Side-chain replacements in a minibinder against deoxycytidylate deaminase

The target is deoxycytidylate deaminase: CSESARRETAKNRTHGEGETKKRQGYLEWPEYFMAVAFLSAQRSKDPSSQVGACIVNQENKIVGIGYNGMPNGCDDDLLPWSRSADNKLDTKYPYVCHAELNAIMNKNSADVKGCTMYVALFPCNECAKLIIQAGIKDVIYLSDKYHDTPEMTASRRLLNLAVTKQLIVPIDFNSIGKK

The starting minibinder: RALLALLLRIFERYAERYLNSDDDDDDADRELLLAQIQFAAYLMKKLIPQVRDDGDDDFGDEVERAIARNMRAVRRR

The two are predicted to dock like this:
């Protein structure tokens, strides 16, 4: 690495801003924690749906991470991963644990009261119950596009009644490529 | 950087799955996949300046082209 390459790189990074200023383009906390949830999802063996969840305390420390998968101790070579079958017992749905459940159960802290959960999709009604009972204060999500189903309506009702905040992640996807 | 290359691989795999998915596929799975594609594209765009600062401008350009091409195809659907 030459001094010329370092000077050129520094010039490109600091165009319009001095070297005494903090770096631009660092990940803000919501971007970072959602990215952690995204990468956690990459551990999932589910062939159709890979979901991750990241639980963060009020000091911006990660206290739980999870991804969807079969329960601990259940050989996932012996359970079905299919989304549909004539017999419901031949699908994944009776067996698979959601990322939210696994994040809560795998916590590194005594509890998750007052924490924030980052997850890609708005939680289903069953996960909303777990989130509320665990004492999680906020849920931050990327998408709730199918919020009109009975399950999603129930989830929203439960979270609203429990005063659990539901916040879309503050990312402006429209800024990509236009600015 | 190795993280950007990993994200690109995941992004392209997910975009391919989304574009090849049938209208009969589970709508919830398609929504999740779309959300993950959009988020991966966003993360990669945030990381491209870092890769260019490290002197790998050709890879940064490659990633930008891949994002633009795949996002255009995904949105058309």
């Amino acid at each position: 690495c030459s001094e010329s390459a370092r000077r050129e790189t520094a010039k490109n990074r600091t165009h319009g801003e001095g070297e005494t200023k903090k770096r631009q383009g660092y990940l803000e906390w919501p971007e970072y924690f959602m990215a952690v949830a995204f990468l956690s999802a990459q551990r999932s063996k589910d062939p159709s749906s890979q979901v991750g969840a990241c639980i963060v305390n009020q000091e911006n420390k990660i206290v739980g991470i999870g991804y969807n998968g079969m329960p601990n101790g259940c050989d996932d070579d012996l359970l079905p991963w299919s989304r549909s079958a004539d017999n419901k017992l031949d699908t994944k749905y009776p067996y698979v644990c959601h990322a939210e459940l696994n994040a809560i159960m795998n916590k590194n802290s005594a509890d998750v009261k007052g924490c924030t959960m980052y997850v890609a999709l708005f939680p289903c009604n069953e996960c909303a119950k777990l989130i509320i009972q665990a004492g999680i204060k906020d849920v931050i999500y990327l998408s709730d596009k199918y919020h009109d189903t009975p399950e999603m309506t129930a989830s929203r009702r439960l979270l609203n009644l429990a005063v659990t905040k539901q916040l879309i992640v503050p990312i402006d996807f429209n800024s990509i490529g236009k600015k | 950087r190795a993280l950007l290359a990993l994200l690109l691989r995941i992004f392209e795999r997910y975009a391919e799955r989304y574009l090849n998915s049938d209208d009969d596929d589970d709508d919830a799975d398609r929504e999740l996949l779309l959300a993950q594609i959009q988020f991966a594209a966003y993360l990669m765009k945030k990381l491209i300046p870092q890769v260019r600062d490290d002197g790998d401008d050709d890879f940064g350009d490659e990633v930008e082209r891949a994002i633009a091409r795949n996002m255009r195809a995904v949105r058309r659907r």

Every structure and outcome here is a computed prediction, and no binding has been measured.

1. The R17Q/K45I mutant's engagement with the target is predicted to fade. In the starting binder, Arg17 on helix 1 hydrogen-bonds to target Gln50 and the backbone of target Pro47 and Ser48, while Lys45 on helix 2 rests against target Ile176. The mutant cannot be placed reliably on the target, so its contacts are unknown, and neither replacement can be blamed alone. The starting design remains the running best.

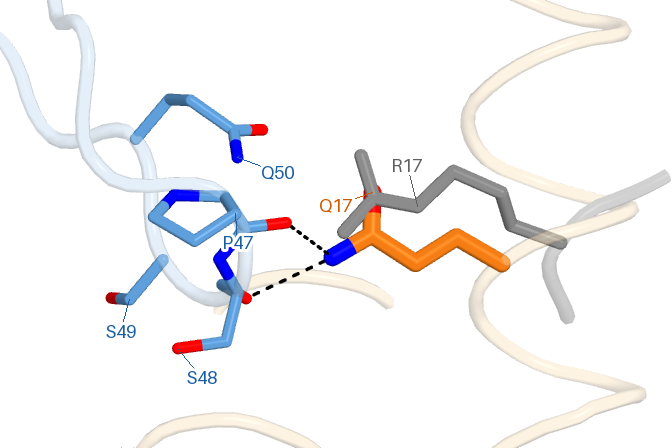
R17Q beside target Pro47, Ser48, Ser49 and Gln50, with the old side chain in gray, the new one in orange and target residues in blue. Dashes in these pictures mark polar contacts in a single prediction; the discussion ignores those that don't recur across predictions.

2. The change D25N/D54G leaves the binder's predicted hold neither tighter nor looser. Binder Asp25, in a loop, forms a salt bridge with target Arg83, whereas the neutral asparagine finds no lasting partner. Binder position 54, on helix 2, makes no stable contact either way. The salt bridge appears dispensable in this setting, and neither replacement is kept.

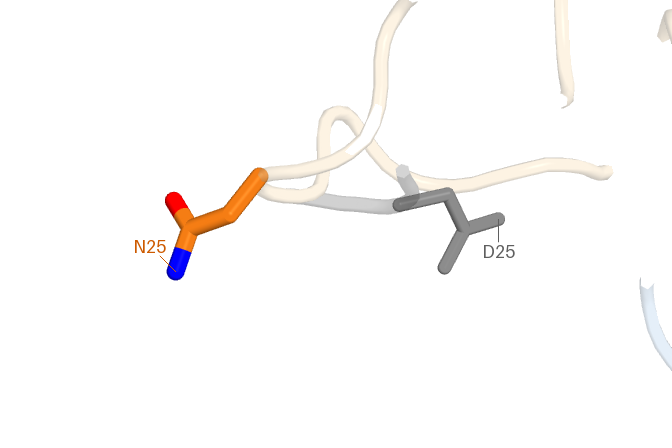
D25N, with the old binder overlaid on the new pose and no target residue near enough to draw.

3. For F39A/L43D, predicted affinity goes down. Binder Phe39, on helix 2, nestles among target Met34, Ala35, Phe38, Leu142 and Ile171, and binder Leu43, one turn along, also covers target Ala35. The mutant has no dependable modelled position on the target. Removing a large ring and bringing a charge to this hydrophobic patch could both be costly, although the pair does not separate the two effects. Both replacements are dropped.

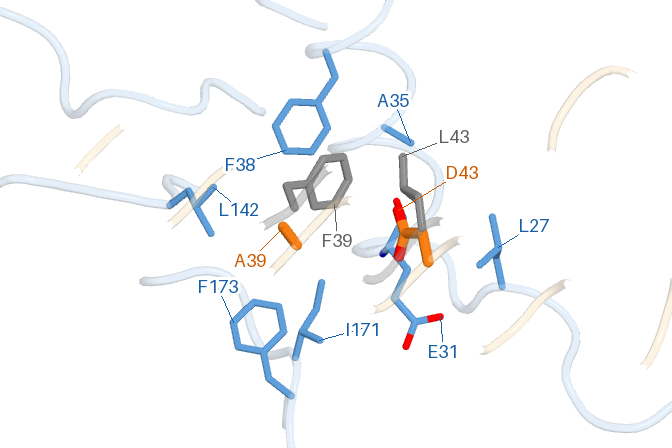
F39A/L43D with target residues including Ala35, Phe38, Leu142 and Ile171.

4. The Q36N mutant is predicted to associate with the target more readily than the running best. Binder Gln36, on helix 2, lies against target Phe38 and hydrogen-bonds to the backbone of target Gln50. Asparagine, one methylene shorter, keeps the ring contact and gives up the bond. Elsewhere, binder Gln38 gains contact with target Phe173, while binder Leu7 and Lys46 leave target Phe38 and Leu27, respectively. The shorter amide may let the helix settle more comfortably. Q36N is carried forward.

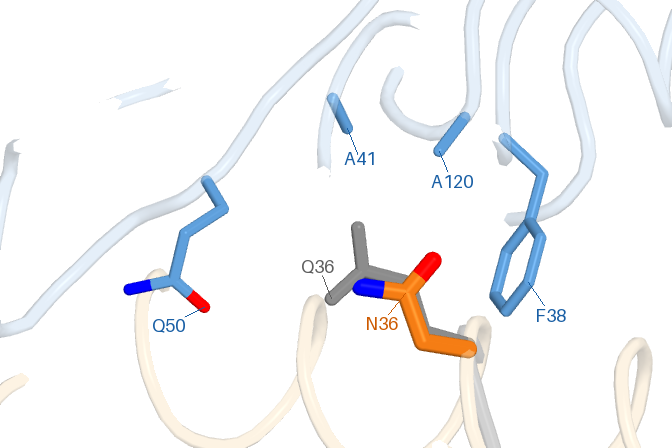
Q36N with target Phe38, Ala41, Gln50 and Ala120.

5. With R17Q/Y42F in place, the target is expected to be engaged better than by the running best. Binder position 17 loses its hydrogen bonds to the target. On helix 2, binder Phe42 lacks the hydroxyl that tyrosine offers to target Glu31 and loses target Phe173, but still lies against target Glu31, Ile171 and Ile176. Binder Lys46 regains target Leu27 while giving up target Ile176 and a salt bridge to target Glu31. Binder Met71 now meets target Gly177, and binder Arg75 bonds to the backbone of target Phe173. A less polar ring may suit this site, but neither replacement is tested alone. Both are kept, so R17Q, also present in the first mutant, is at least tolerable here.

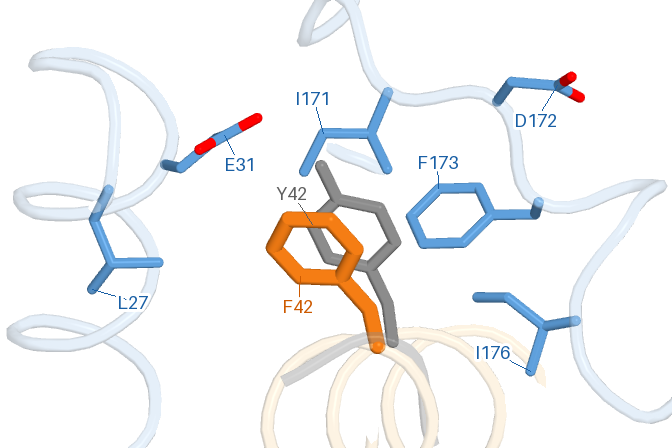
Y42F with target residues including Glu31, Ile171, Phe173 and Ile176.

6. For D27P/K45E, the computed verdict is that binding is stabilized. Binder Asp27, at the start of helix 2, leans on target Tyr146, which proline only grazes. Binder Lys45 has little contact with target Ile176 by this stage, whereas glutamate rests against it and hydrogen-bonds to the backbone of target Gly177. Binder Met71 loses its contact with that glycine. The new bond may help, as may proline's rigidity at the start of a helix, and their shares are unknown. Both enter the running best.

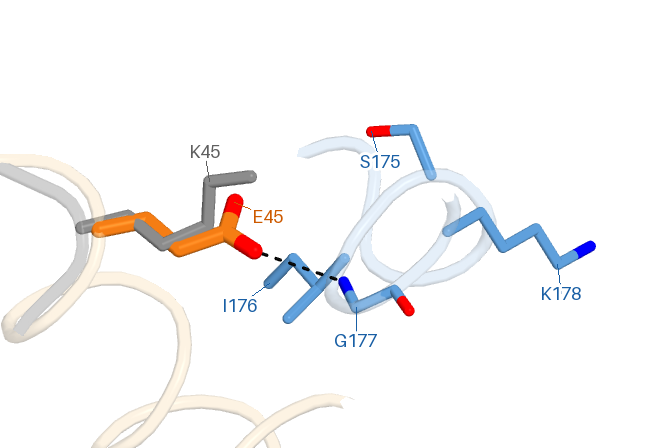
K45E with target Ser175, Ile176, Gly177 and Lys178.

7. The R1G mutant's engagement with the target is predicted to intensify greatly. Neither arginine nor glycine at the binder's N-terminus holds a lasting contact with the target, and the only difference elsewhere is that binder Glu31 stops packing against target Asp144. The contacts do not explain this large gain. R1G is carried forward.

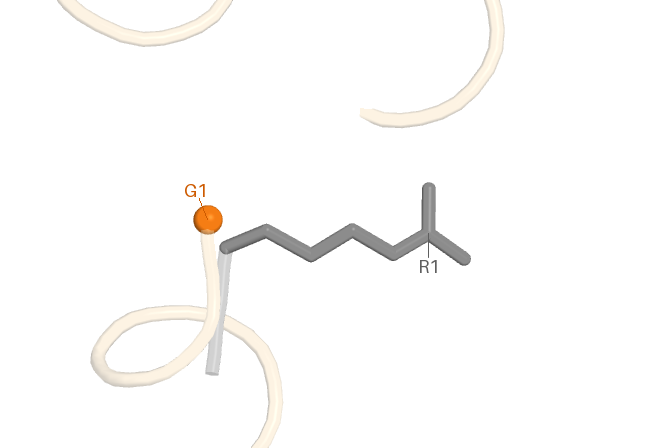
R1G, with no target residue close enough to be shown.

8. Making the replacement D26Q neither tightens nor loosens the modelled hold on the target. This binder loop residue only brushes target Arg83 and Tyr93, whether it is aspartate or glutamine. A negative charge near an arginine evidently need not contribute much when the contact is so marginal. The running best keeps Asp26.

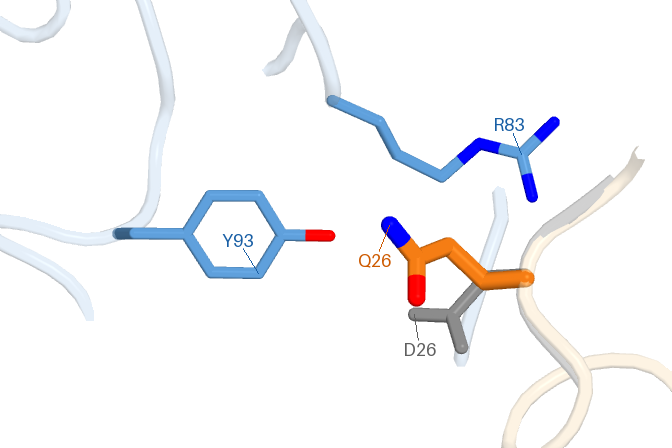
D26Q with target Arg83 and Tyr93.

9. For R13Y/N36D, predicted affinity goes sharply down. Binder Arg13, on helix 1, grazes target Gln42, and tyrosine makes no persistent contact. Binder Asp36 lies against target Phe38 as asparagine does, and binder Phe42 gains contact with target Ile176. Aspartate has nearly the shape of asparagine, but its charge is costly to shield from water beside an aromatic ring. That is a plausible cause, though R13Y may contribute. The pair is discarded.

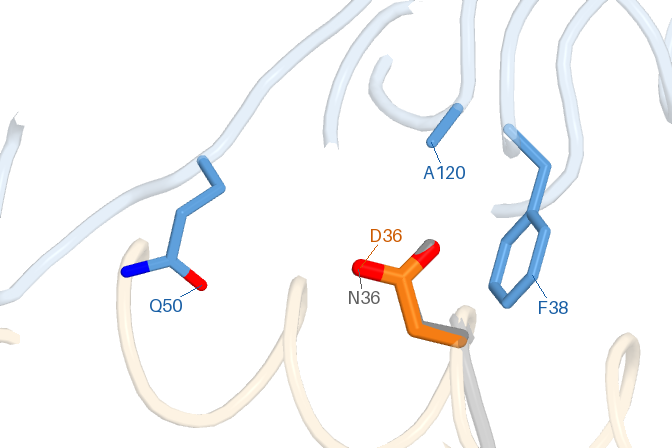
N36D with target Phe38, Gln50 and Ala120.

10. The D54H mutant is expected to associate about as readily as the running best. Binder position 54, far along helix 2, has no stable target partner as aspartate or histidine. Together with the glycine in the second mutant, this suggests a position with little influence on binding. D54H is not adopted.

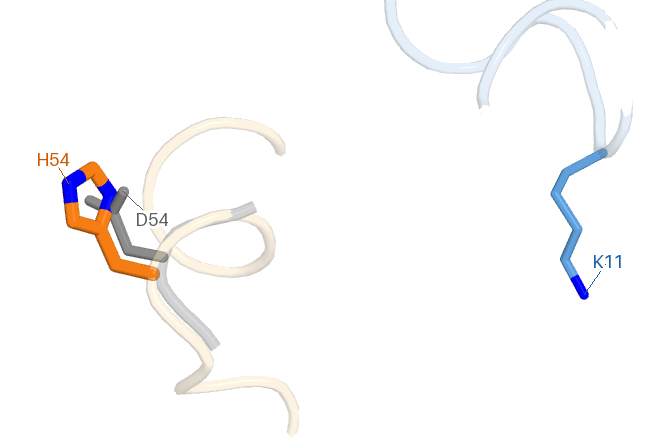
D54H with target Lys11.

11. With A35S in place, the target is predicted to be engaged less well than by the running best. Binder Ala35, on helix 2, touches target Leu142, and serine preserves that contact. The likely difficulty is polarity: a hydroxyl pressed against leucine gives up water and receives no hydrogen bond from that side chain. Serine also favors helices less than alanine does. Alanine stays.

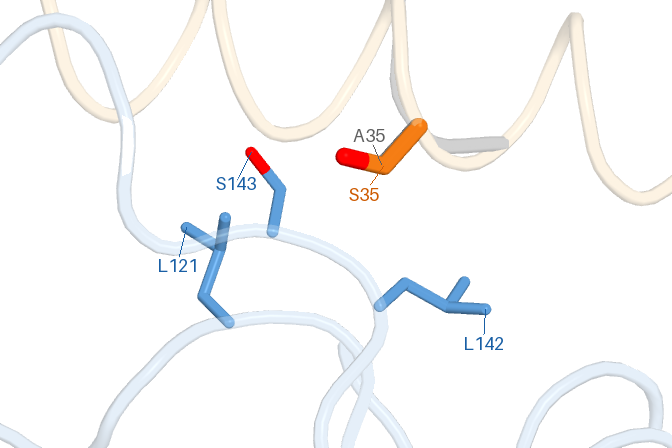
A35S with target Leu121, Leu142 and Ser143.

12. The computed verdict on D29N/F42Q is that it strongly destabilizes binding. On helix 2, binder position 29 trades a salt bridge with target Arg83 for a hydrogen bond to the backbone of target Ser48. Binder Phe42 lies against target Glu31 and Ile171, whereas glutamine meets target Pro170 and Ile171 and bonds to the latter's backbone. Binder Phe39 loses target Ile171 and Phe173 and, along with binder Leu43, gains target Glu31. Binder Asp26 takes over the bridge to target Arg83. The new polar contacts may be poor compensation for disrupted aromatic packing, but neither replacement is isolated. Both are rejected.

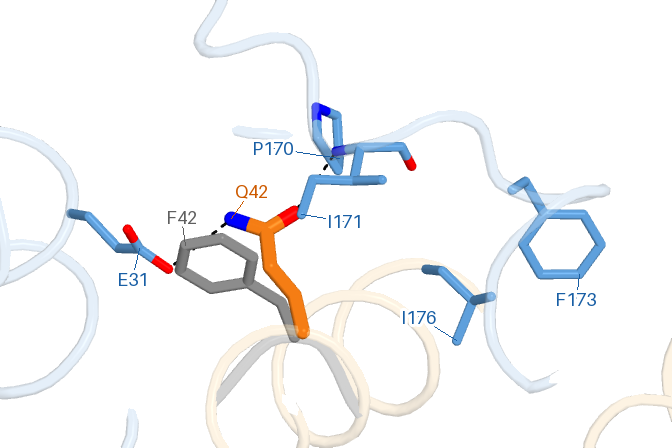
F42Q with target Glu31, Pro170, Ile171, Phe173 and Ile176.

13. The M71I mutant's engagement with the target is predicted to remain steady. Binder Met71, on helix 3, only skims target Ile176. Isoleucine sits more fully against it, and binder Ala41 reaches it too. This extra hydrophobic contact brings no evident benefit, so the running best retains methionine.

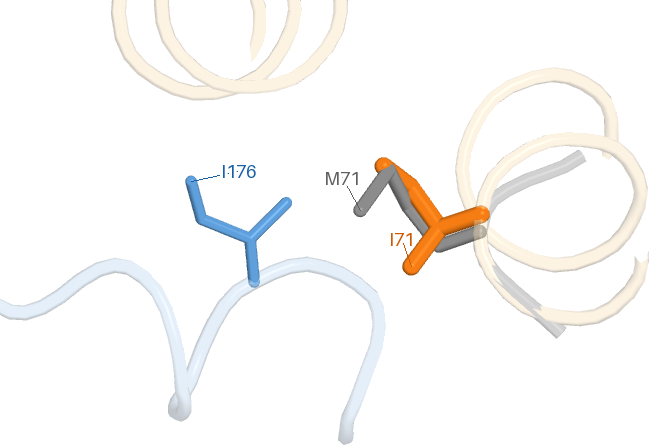
M71I with target Ile176.

14. The change A2G makes the expected hold neither tighter nor looser. Binder position 2 begins helix 1 and has no lasting target contact before or after. Glycine can weaken a helix, but probably costs little so close to the end of the chain. It is not carried forward.

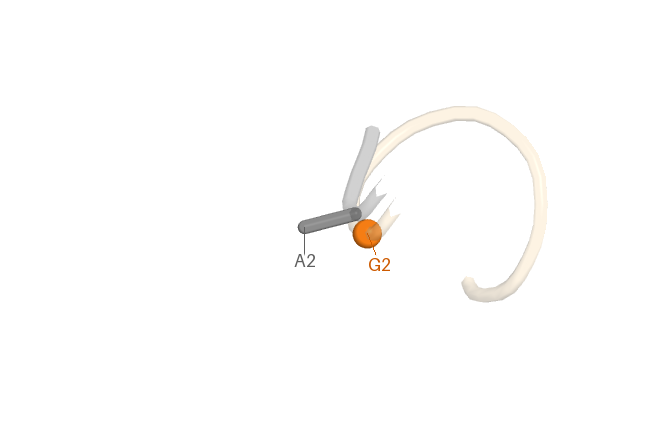
A2G, with no target residue within drawing distance.

15. For F42I, computed affinity goes steeply down. Binder Phe42 contacts target Glu31 and Ile171, while isoleucine leaves the glutamate and touches target Ile171, Phe173 and Ile176. Binder Gln38 and Ala41 also reach target Ile176, binder Lys46 forms a salt bridge with target Glu31, and binder Arg75 is no longer near the like charge of target Lys178. These apparently helpful changes do not account for the loss. Since the mutant with glutamine here also fares badly, the site probably prefers a flat aromatic ring, with hydrophobicity alone being insufficient. Phenylalanine stays.

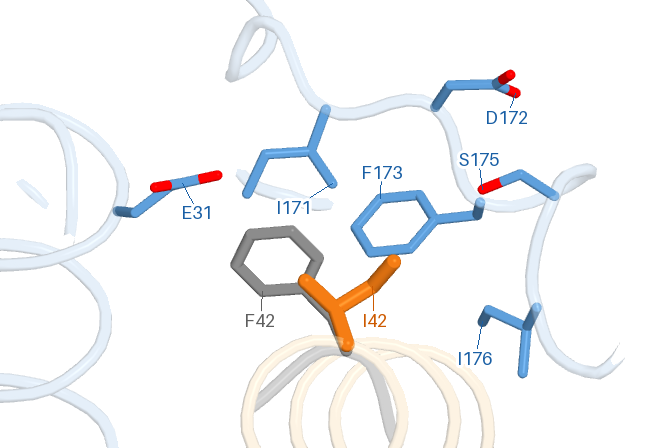
F42I with target residues including Glu31, Ile171, Phe173 and Ile176.

16. The D53E mutant is modelled as associating about as readily as the running best. The replacement lengthens an acidic side chain on binder helix 2, and neither version makes a sustained contact with the target, which fits the unchanged outcome. It is not kept.

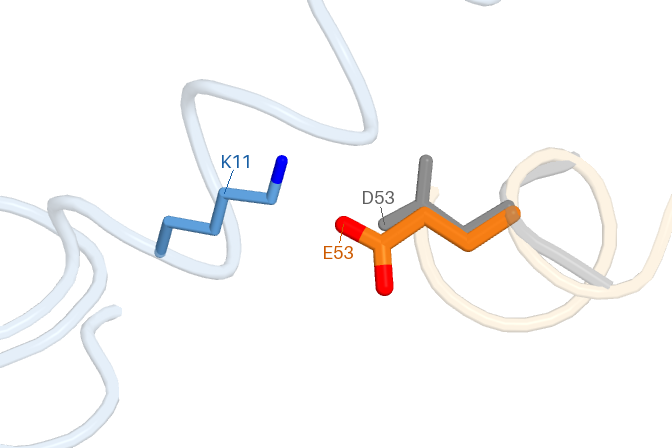
D53E with target Lys11.

The best design overall comes from mutant 7 and carries R1G/R17Q/D27P/Q36N/Y42F/K45E. It is predicted to bind far better than the start, with a confidently modelled interface.

Its sequence: GALLALLLRIFERYAEQYLNSDDDDDPADRELLLANIQFAAFLMEKLIPQVRDDGDDDFGDEVERAIARNMRAVRRR

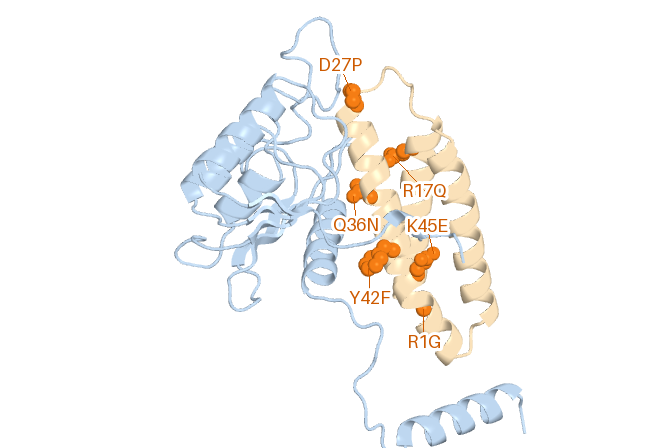
The whole final complex, with the target in pale blue, the binder in pale orange and the side chains that differ from the start as orange spheres.

The predictions favor a binder whose helix 2 presents a largely nonpolar face. Binder Phe39 sits at its center, against target Met34, Ala35, Phe38, Leu142, Ile171 and Phe173, supported by binder Leu32, Ala40 and Leu43. Among the residues tried, the binder does best with small, nonpolar alanine at 35, the short neutral amide of asparagine at 36 and an aromatic ring at 42.

Polar contacts surround this face. Binder Tyr14 hydrogen-bonds to target Gln42 and Gln50, binder Glu31 to the target loop from Ser143 to Tyr146, and binder Arg75 to the backbone of target Phe173 and Ile176, although none of these is tested by replacement. Binder Glu45, favored together with Pro27, bonds to the backbone of target Gly177. Binder Asp25 and Asp29 pair with target Arg83, the former apparently dispensably. Glycine is strongly favored at binder position 1, for reasons the contacts leave open.

The predictions argue against serine at binder position 35 and against losing the ring at 42. On the weaker evidence of paired replacements, they also discourage shrinking binder Phe39 or placing aspartate at 36 or 43. The replacements tried at binder positions 2, 26, 53, 54 and 71 make little predicted difference.